# Mutating a helical minibinder against a thioesterase domain

The surface this binder covers is mostly loops, with a short stretch of helix, on a thioesterase domain-containing protein from Gammaproteobacteria. It offers exposed hydrophobic side chains and backbone groups, with charged residues around the rim.

Target sequence: MDDSEIRTLISLVPYARTIGIKMSEETGCYLLPVKMSNVGNPTLPALHGGAVAGFMELSAMLYVLQQSESEKIPKVIDFAVDYVRAGKYLATHSRCKLVYLGRRMINVSVSAWQEDEAAPIAMARAQFLIKG

Starting minibinder, 85 residues: NKLKKKLQKELKKEIEKLIKSLEKIAKKESKKIAKQIQKIIDFFNQIIKNIDQAFQGEDPEEQFDDLKKSSKQIVENELEDIFNQ

Here is the predicted structure of the unmutated complex.
Amino acid sequence: MDDSEIRTLISLVPYARTIGIKMSEETGCYLLPVKMSNVGNPTLPALHGGAVAGFMELSAMLYVLQQSESEKIPKVIDFAVDYVRAGKYLATHSRCKLVYLGRRMINVSVSAWQEDEAAPIAMARAQFLIKG
Amino acid sequence: NKLKKKLQKELKKEIEKLIKSLEKIAKKESKKIAKQIQKIIDFFNQIIKNIDQAFQGEDPEEQFDDLKKSSKQIVENELEDIFNQ
């Protein structure tokens, strides 16, 4: 899918709208802006762990859509997140990388960071079923 | 400790400015929109209520800059969502 079609898809998916995921200018990179829905506890404001995981999973899904000619949302086979440190009350960036592409499966790695890409707050691996 | 209390007071002032601006906008809007803006105000009132828990980390000046910048960004992002529906 091209970027215009992906932006439309984001607007139609309730969870994507809730967290406010955006595409960054660099291909394969995404942005989670600061929003009330993404803050875990306003008393000690920090990024919600569920928002981090959801952001990384959506990033991987959008990445697969950008890499394929298919307009169908890919089916998640597996998703695992390693939390490295608590997310701050800041916007979060992600970068997806292709781990491998098979005939029926695609494996994507995701790194999420806030201030320094070399010091991520979380890392994830996602596997998707692809057709064709 | 003296720096921490100074930053807490200054952040409270910055957040109170955001709340006042939001209240002014809400007065001009429909009941539905004003209710949505009130959720933003409630969020910031929670931060103020617990301001003494802010700046517990190793770099309080960096935390202040982050909190100030992100609080302004939340207002912009939430208002954009409200008015672009």

The binder's second helix lies along the target's Met36, Val39 and Pro42 to Leu44, while its third covers Val34 to Met36, Pro45, Tyr89 and Leu90. Each mutant is compared with the parent sequence, the best design so far. All structures and changes in binding described here are computed, not measured.

## Gln46→Glu

Carrying Gln46→Glu, the modelled complex appears about as stable as the parent's. Either side chain rests against the target's Pro42 from the second helix, so the added charge seems to matter little. The parent stays.

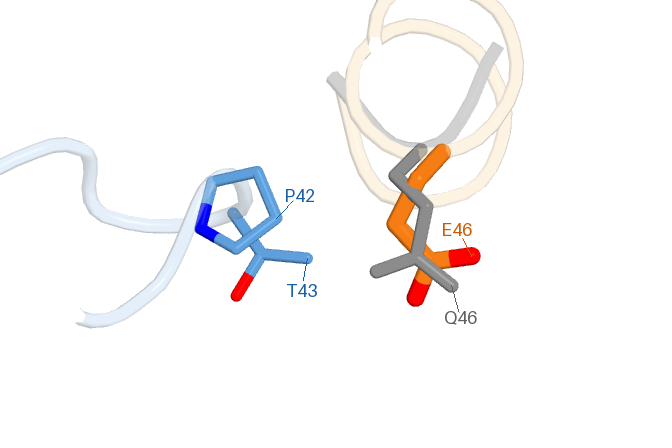
Gln46→Glu beside the target's Pro42 and Thr43, with the old side chain in gray, the new one in orange and target residues in blue. Dashes in these pictures mark polar contacts in a single prediction; the description keeps to bonds found in a majority of the models.

## Lys39→Arg/Gln46→Glu/Leu67→Tyr

The predicted effect of Lys39→Arg/Gln46→Glu/Leu67→Tyr on binding is neutral. Arg39, like the lysine, only grazes the target's Met36, and Glu46 eases away from Pro42. Tyr67 meets the target's Pro45 and Tyr89 as leucine did, so the larger ring finds no new partner. The parent is unchanged.

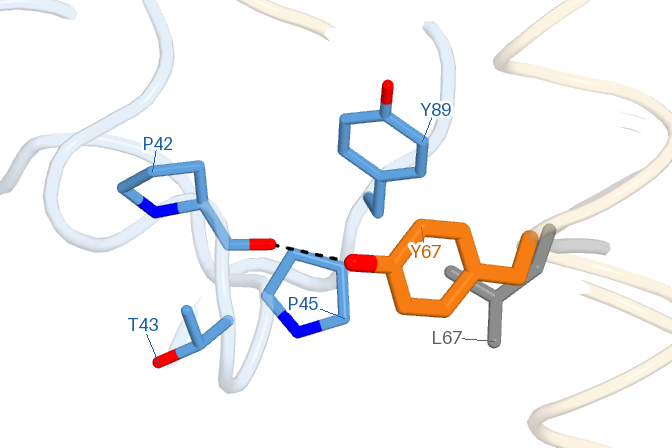
Leu67→Tyr with the target's Pro42, Thr43, Pro45 and Tyr89.

## Gln46→Glu/Ile74→Gly

The expected effect of Gln46→Glu/Ile74→Gly is that binding gets stronger. Glu46 still touches the target's Pro42 and was neutral alone, which points to position 74 in the third helix.

The contacts do not explain the gain. Ile74 lay against the target's Val34, Lys35 and Tyr89, whereas glycine only brushes Val34 and Tyr89. The binder's Ile47 shifts from Pro42 to Pro45, its Leu67 leaves Tyr89, and its Glu62 loses a salt bridge to Lys88. This mutant becomes the parent sequence.

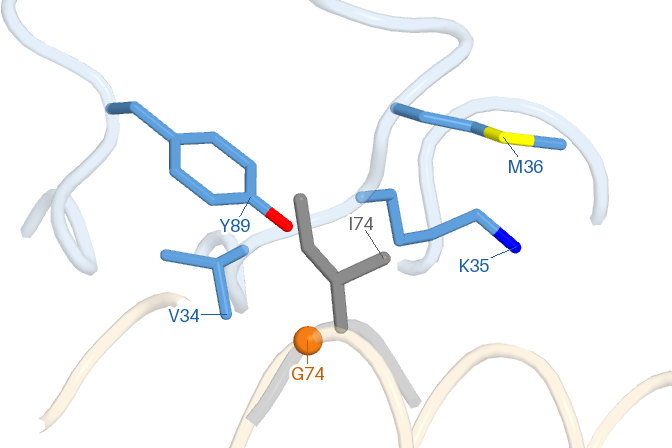
Ile74→Gly with the target's Val34, Lys35, Met36 and Tyr89.

## Glu62→Lys

With Glu62→Lys, the complex is predicted to be more stable than the parent's. Glu62, in the third helix, sat near the target's Glu115, like charge facing like. Lysine lies against Glu115 and forms a salt bridge with it, probably turning repulsion into attraction. The mutation is carried forward.

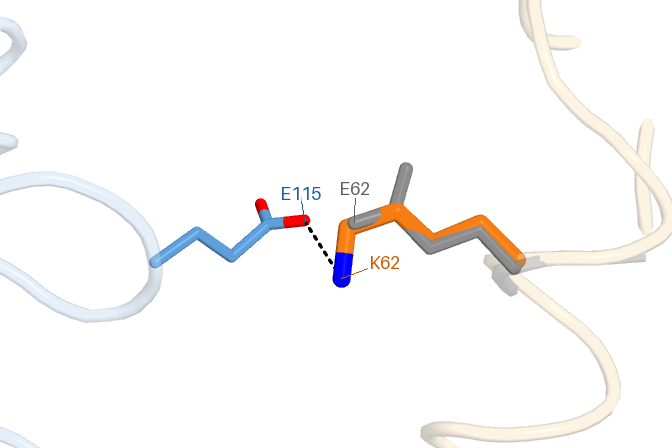
Glu62→Lys and the target's Glu115.

## Phe43→Leu

The computed effect of Phe43→Leu on binding is strongly negative. From the second helix, the phenylalanine ring spans the target's Met36, Val39 and Tyr89, but leucine reaches only Met36. The binder's Phe44 picks up Met36, while its Glu78 trades packing on that residue for a hydrogen bond to Ser37. These adjustments apparently cannot replace the ring, and Phe43 stays.

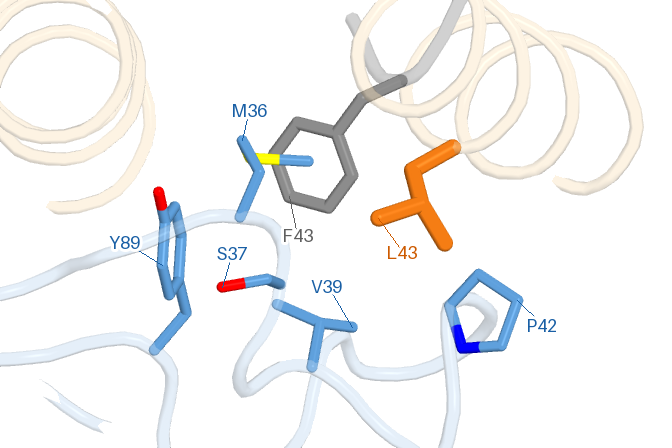
Phe43→Leu among the target's Met36, Ser37, Val39, Pro42 and Tyr89.

## Phe43→Trp

Phe43→Trp is expected to make binding much weaker. The mutant cannot be placed reliably on the target, so its contacts are unknown. Since smaller leucine and larger tryptophan both fare badly, the space between the target's Met36, Val39 and Tyr89 seems to select for shape as well as hydrophobicity. The parent is kept.

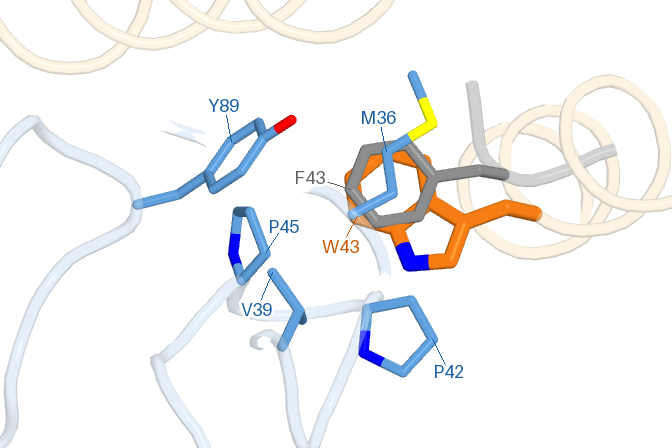
Phe43→Trp with the target's Met36, Val39, Pro42, Pro45 and Tyr89.

## Asp66→Phe/Leu67→Gln/Glu78→Asp

Carrying Asp66→Phe/Leu67→Gln/Glu78→Asp, the complex appears far less stable in the prediction, with no dependable binding position. In the parent, Asp66 touches the target's Leu90, Leu67 covers Pro45, and Glu78 lies against Met36 and hydrogen-bonds to its backbone. Polar glutamine may suit the proline poorly, and shorter aspartate may miss the backbone, but the effects cannot be separated. All three mutations are dropped.

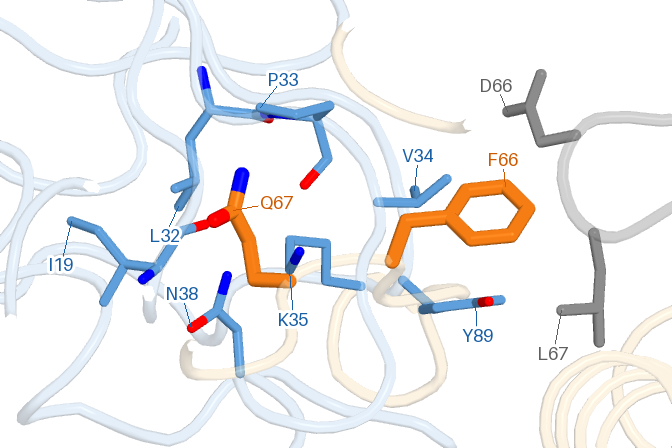
Asp66→Phe/Leu67→Gln laid onto the parent's pose, with target residues including Pro33, Val34, Lys35 and Tyr89.

## Glu46→Pro

The modelled effect of Glu46→Pro on binding is sharply negative. Proline still touches the target's Pro42, but it lacks the backbone amide hydrogen that a helix needs and may distort the second helix. Contacts do shift elsewhere: the binder's Leu67 leaves Pro45 and its Gln73 leaves Val34, while Phe44 gains Met36, Ser70 gains Val34 and Glu78 pairs with Lys35. Glu46 is retained.

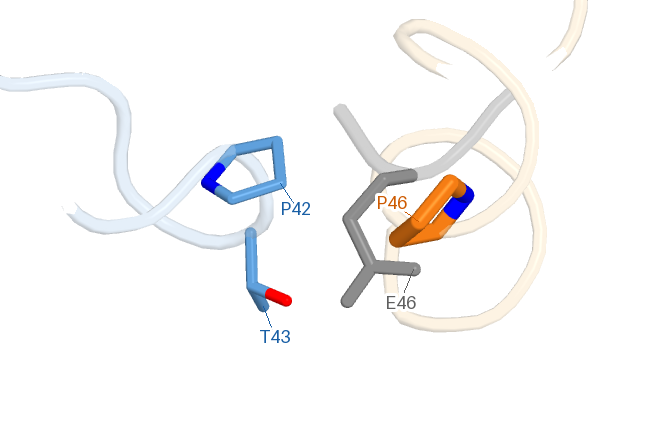
Glu46→Pro beside the target's Pro42 and Thr43.

## Asp66→Glu

The predicted effect of Asp66→Glu is that binding gets weaker. Both acids touch the target's Leu90 and sit near its Glu115, but the longer glutamate presses directly against Glu115. Closer contact between negative charges is the probable cost, so Asp66 stays.

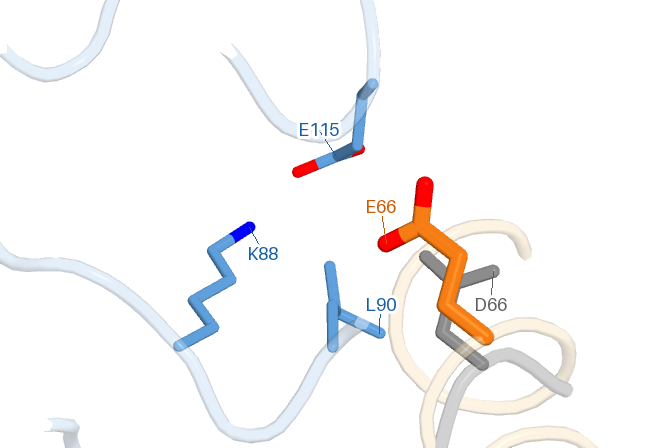
Asp66→Glu with the target's Lys88, Leu90 and Glu115.

## Glu46→Leu/Ile47→Asn/Lys62→His

With Glu46→Leu/Ile47→Asn/Lys62→His, the computed complex is far less stable than the parent's, and its arrangement is uncertain. Glu46 and Ile47 had covered the target's Pro42 and Pro45. Asparagine makes the latter contact position polar, and mostly uncharged histidine is a poor substitute in the salt bridge to the target's Glu115. Either could contribute, and the mutant is set aside.

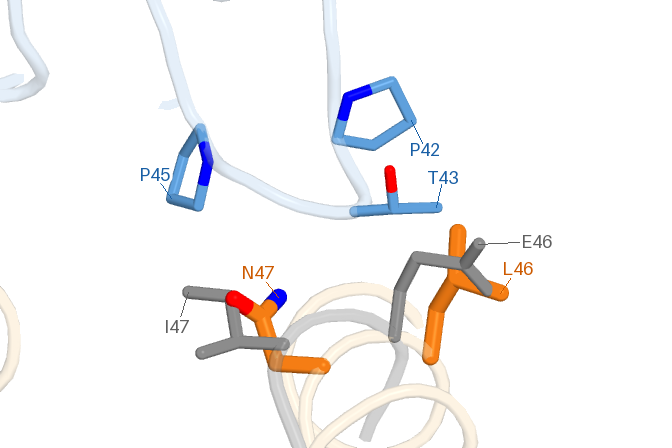
Ile47→Asn and Glu46→Leu near the target's Pro42, Thr43 and Pro45.

## Phe43→Leu/Lys62→Ser

The predicted effect of Phe43→Leu/Lys62→Ser on binding is strongly negative, and no trustworthy pose emerges. Leu43 was already costly alone, and serine has no charge to pair with the target's Glu115, though its own share is unknown. The parent stands.

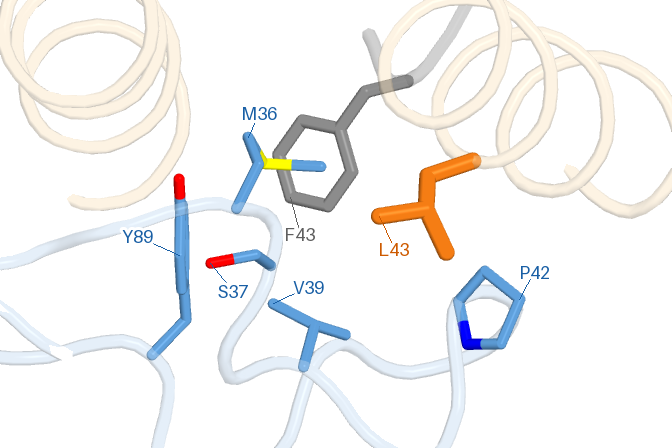
Phe43→Leu with the target's Met36, Ser37, Val39, Pro42 and Tyr89.

## Phe43→Leu/Ser71→Val

Phe43→Leu/Ser71→Val is expected to weaken binding greatly, and the binder's placement is again unresolved. Ser71 makes only glancing contact with the target's Tyr89 in the parent. A more hydrophobic valine there evidently does not make up for the missing ring at 43. Neither mutation is kept.

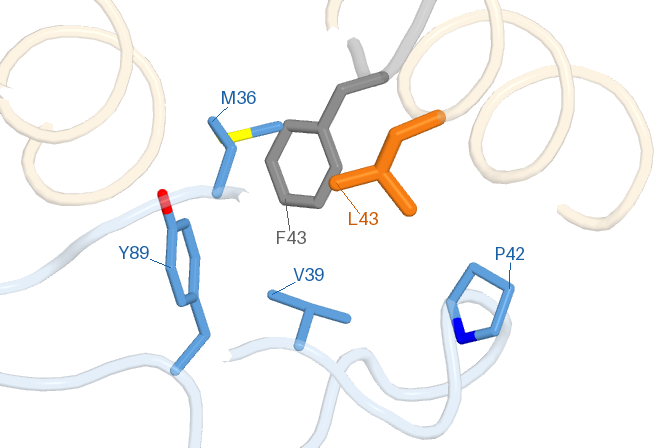
Phe43→Leu beside the target's Met36, Val39, Pro42 and Tyr89.

## Asn50→Ile/Glu78→Gln

Carrying Asn50→Ile/Glu78→Gln, the modelled complex appears much less stable, without a convincing pose. Asn50 had touched the target's Thr43, where branched isoleucine may fit poorly. Glutamine keeps the length of Glu78 but loses its charge, which could weaken the hydrogen bond to the target's Met36 backbone. Neither change is isolated, and the parent remains.

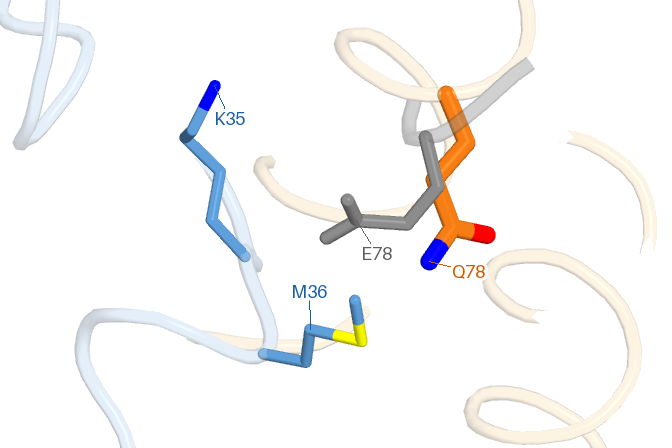
Glu78→Gln laid onto the parent's pose, by the target's Lys35 and Met36.

## Lys39→Leu/Ile47→Lys/Glu78→Val

The expected effect of Lys39→Leu/Ile47→Lys/Glu78→Val on binding is severely negative, and the model settles on no reliable position. Lys39 had little contact with the target's Met36 to lose. The other mutations seem likelier causes: lysine brings a charge to the position covering the target's Pro45, and valine's side chain cannot hydrogen-bond to the Met36 backbone. The mutant is discarded.

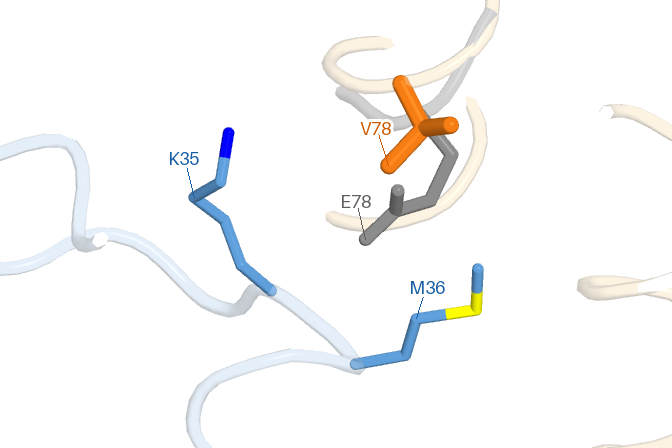
Glu78→Val laid onto the parent's pose, near the target's Lys35 and Met36.

## Leu7→Phe/Asn50→Gly/Gly74→Leu

The computed effect of Leu7→Phe/Asn50→Gly/Gly74→Leu is that binding gets stronger. Position 7, in the first helix, has no lasting target contact with either residue, and Gly50 gives up most of the contact with the target's Thr43. Leu74, however, reaches the target's Val34, Lys35, Met36 and Tyr89, where glycine offered almost nothing.

The binder's Ile47 also gains Pro42 and Tyr89, and its Leu67 regains Tyr89, although Gln73 leaves Val34. Fuller hydrophobic packing is a plausible explanation, but no single mutation can be credited. All three enter the parent sequence.

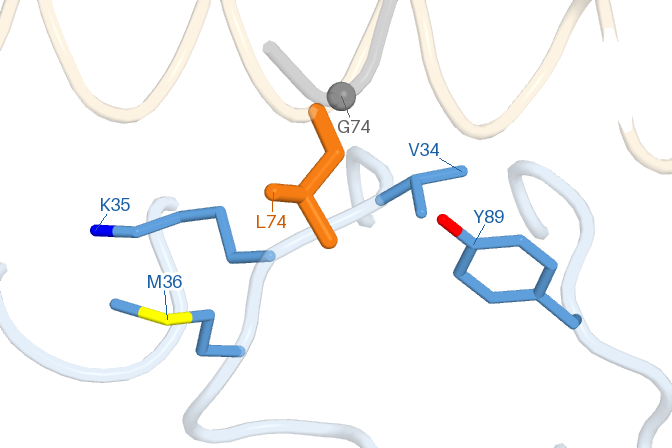
Gly74→Leu with the target's Val34, Lys35, Met36 and Tyr89.

## Glu46→Tyr/Leu74→Tyr/Glu78→Gln

With Glu46→Tyr/Leu74→Tyr/Glu78→Gln, the complex is predicted to be far less stable, and no credible pose is found. Bulky tyrosines replace the residue on the target's Pro42 and the leucine nestled between its Val34, Met36 and Tyr89, possibly crowding the interface. Gln78 also removes the charge beside the target's Lys35 and Met36. The cause is unresolved, and the parent is kept.

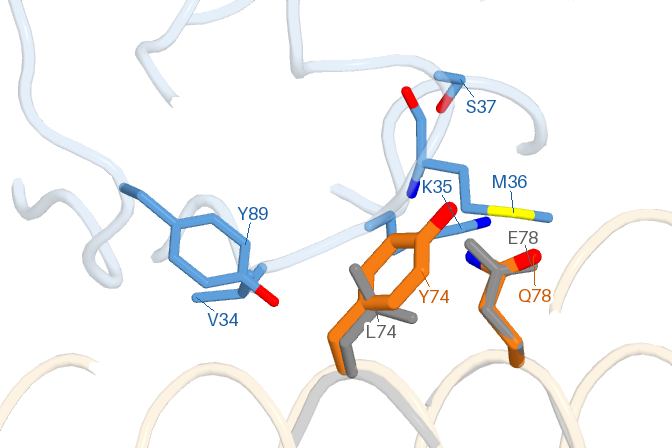
Leu74→Tyr and Glu78→Gln laid onto the parent's pose, with the target's Val34, Lys35, Met36, Ser37 and Tyr89.

## What this target wants from a binder

The best design carries Leu7→Phe/Gln46→Glu/Asn50→Gly/Glu62→Lys/Ile74→Leu. Its interface is modelled with confidence, and it is predicted to bind far better than the starting design.

Final sequence: NKLKKKFQKELKKEIEKLIKSLEKIAKKESKKIAKQIQKIIDFFNEIIKGIDQAFQGEDPEKQFDDLKKSSKQLVENELEDIFNQ

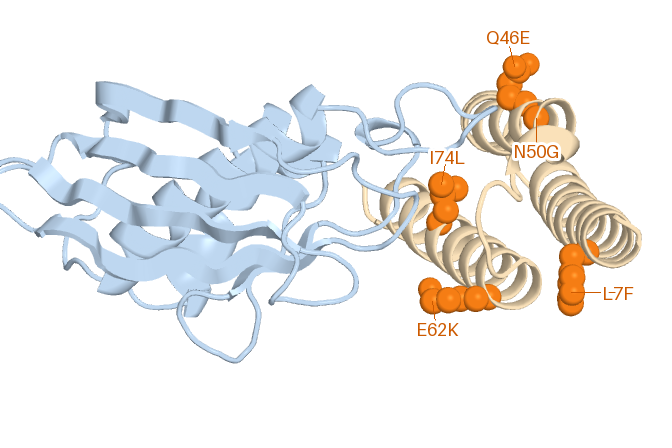
The final complex, with the target in pale blue, the binder in pale orange and side chains that differ from the start as orange spheres.

The predictions favor a hydrophobic center over the target's Val34, Met36, Val39, Pro42, Pro45 and Tyr89. The binder's Phe43 is the clearest requirement, supported by Ile40, Ile47, Leu67 and Leu74. Position 74 is less settled, since glycine also appears in an improved mutant.

Around this center, the favored design hydrogen-bonds to the target's backbone, with Ser70 reaching Tyr89, Asn77 reaching Val34 and Glu78 reaching Met36. The binder's Ser71 also bonds to Tyr89. At the rim, a positive residue at 62 suits the target's Glu115, and Asp81 pairs with its Lys35.

The predictions argue against resizing Phe43, putting proline at 46 or extending the acid at 66 toward the target's Glu115. Polar residues at 47 and replacements for Glu78 also look risky, though they appear only alongside other mutations.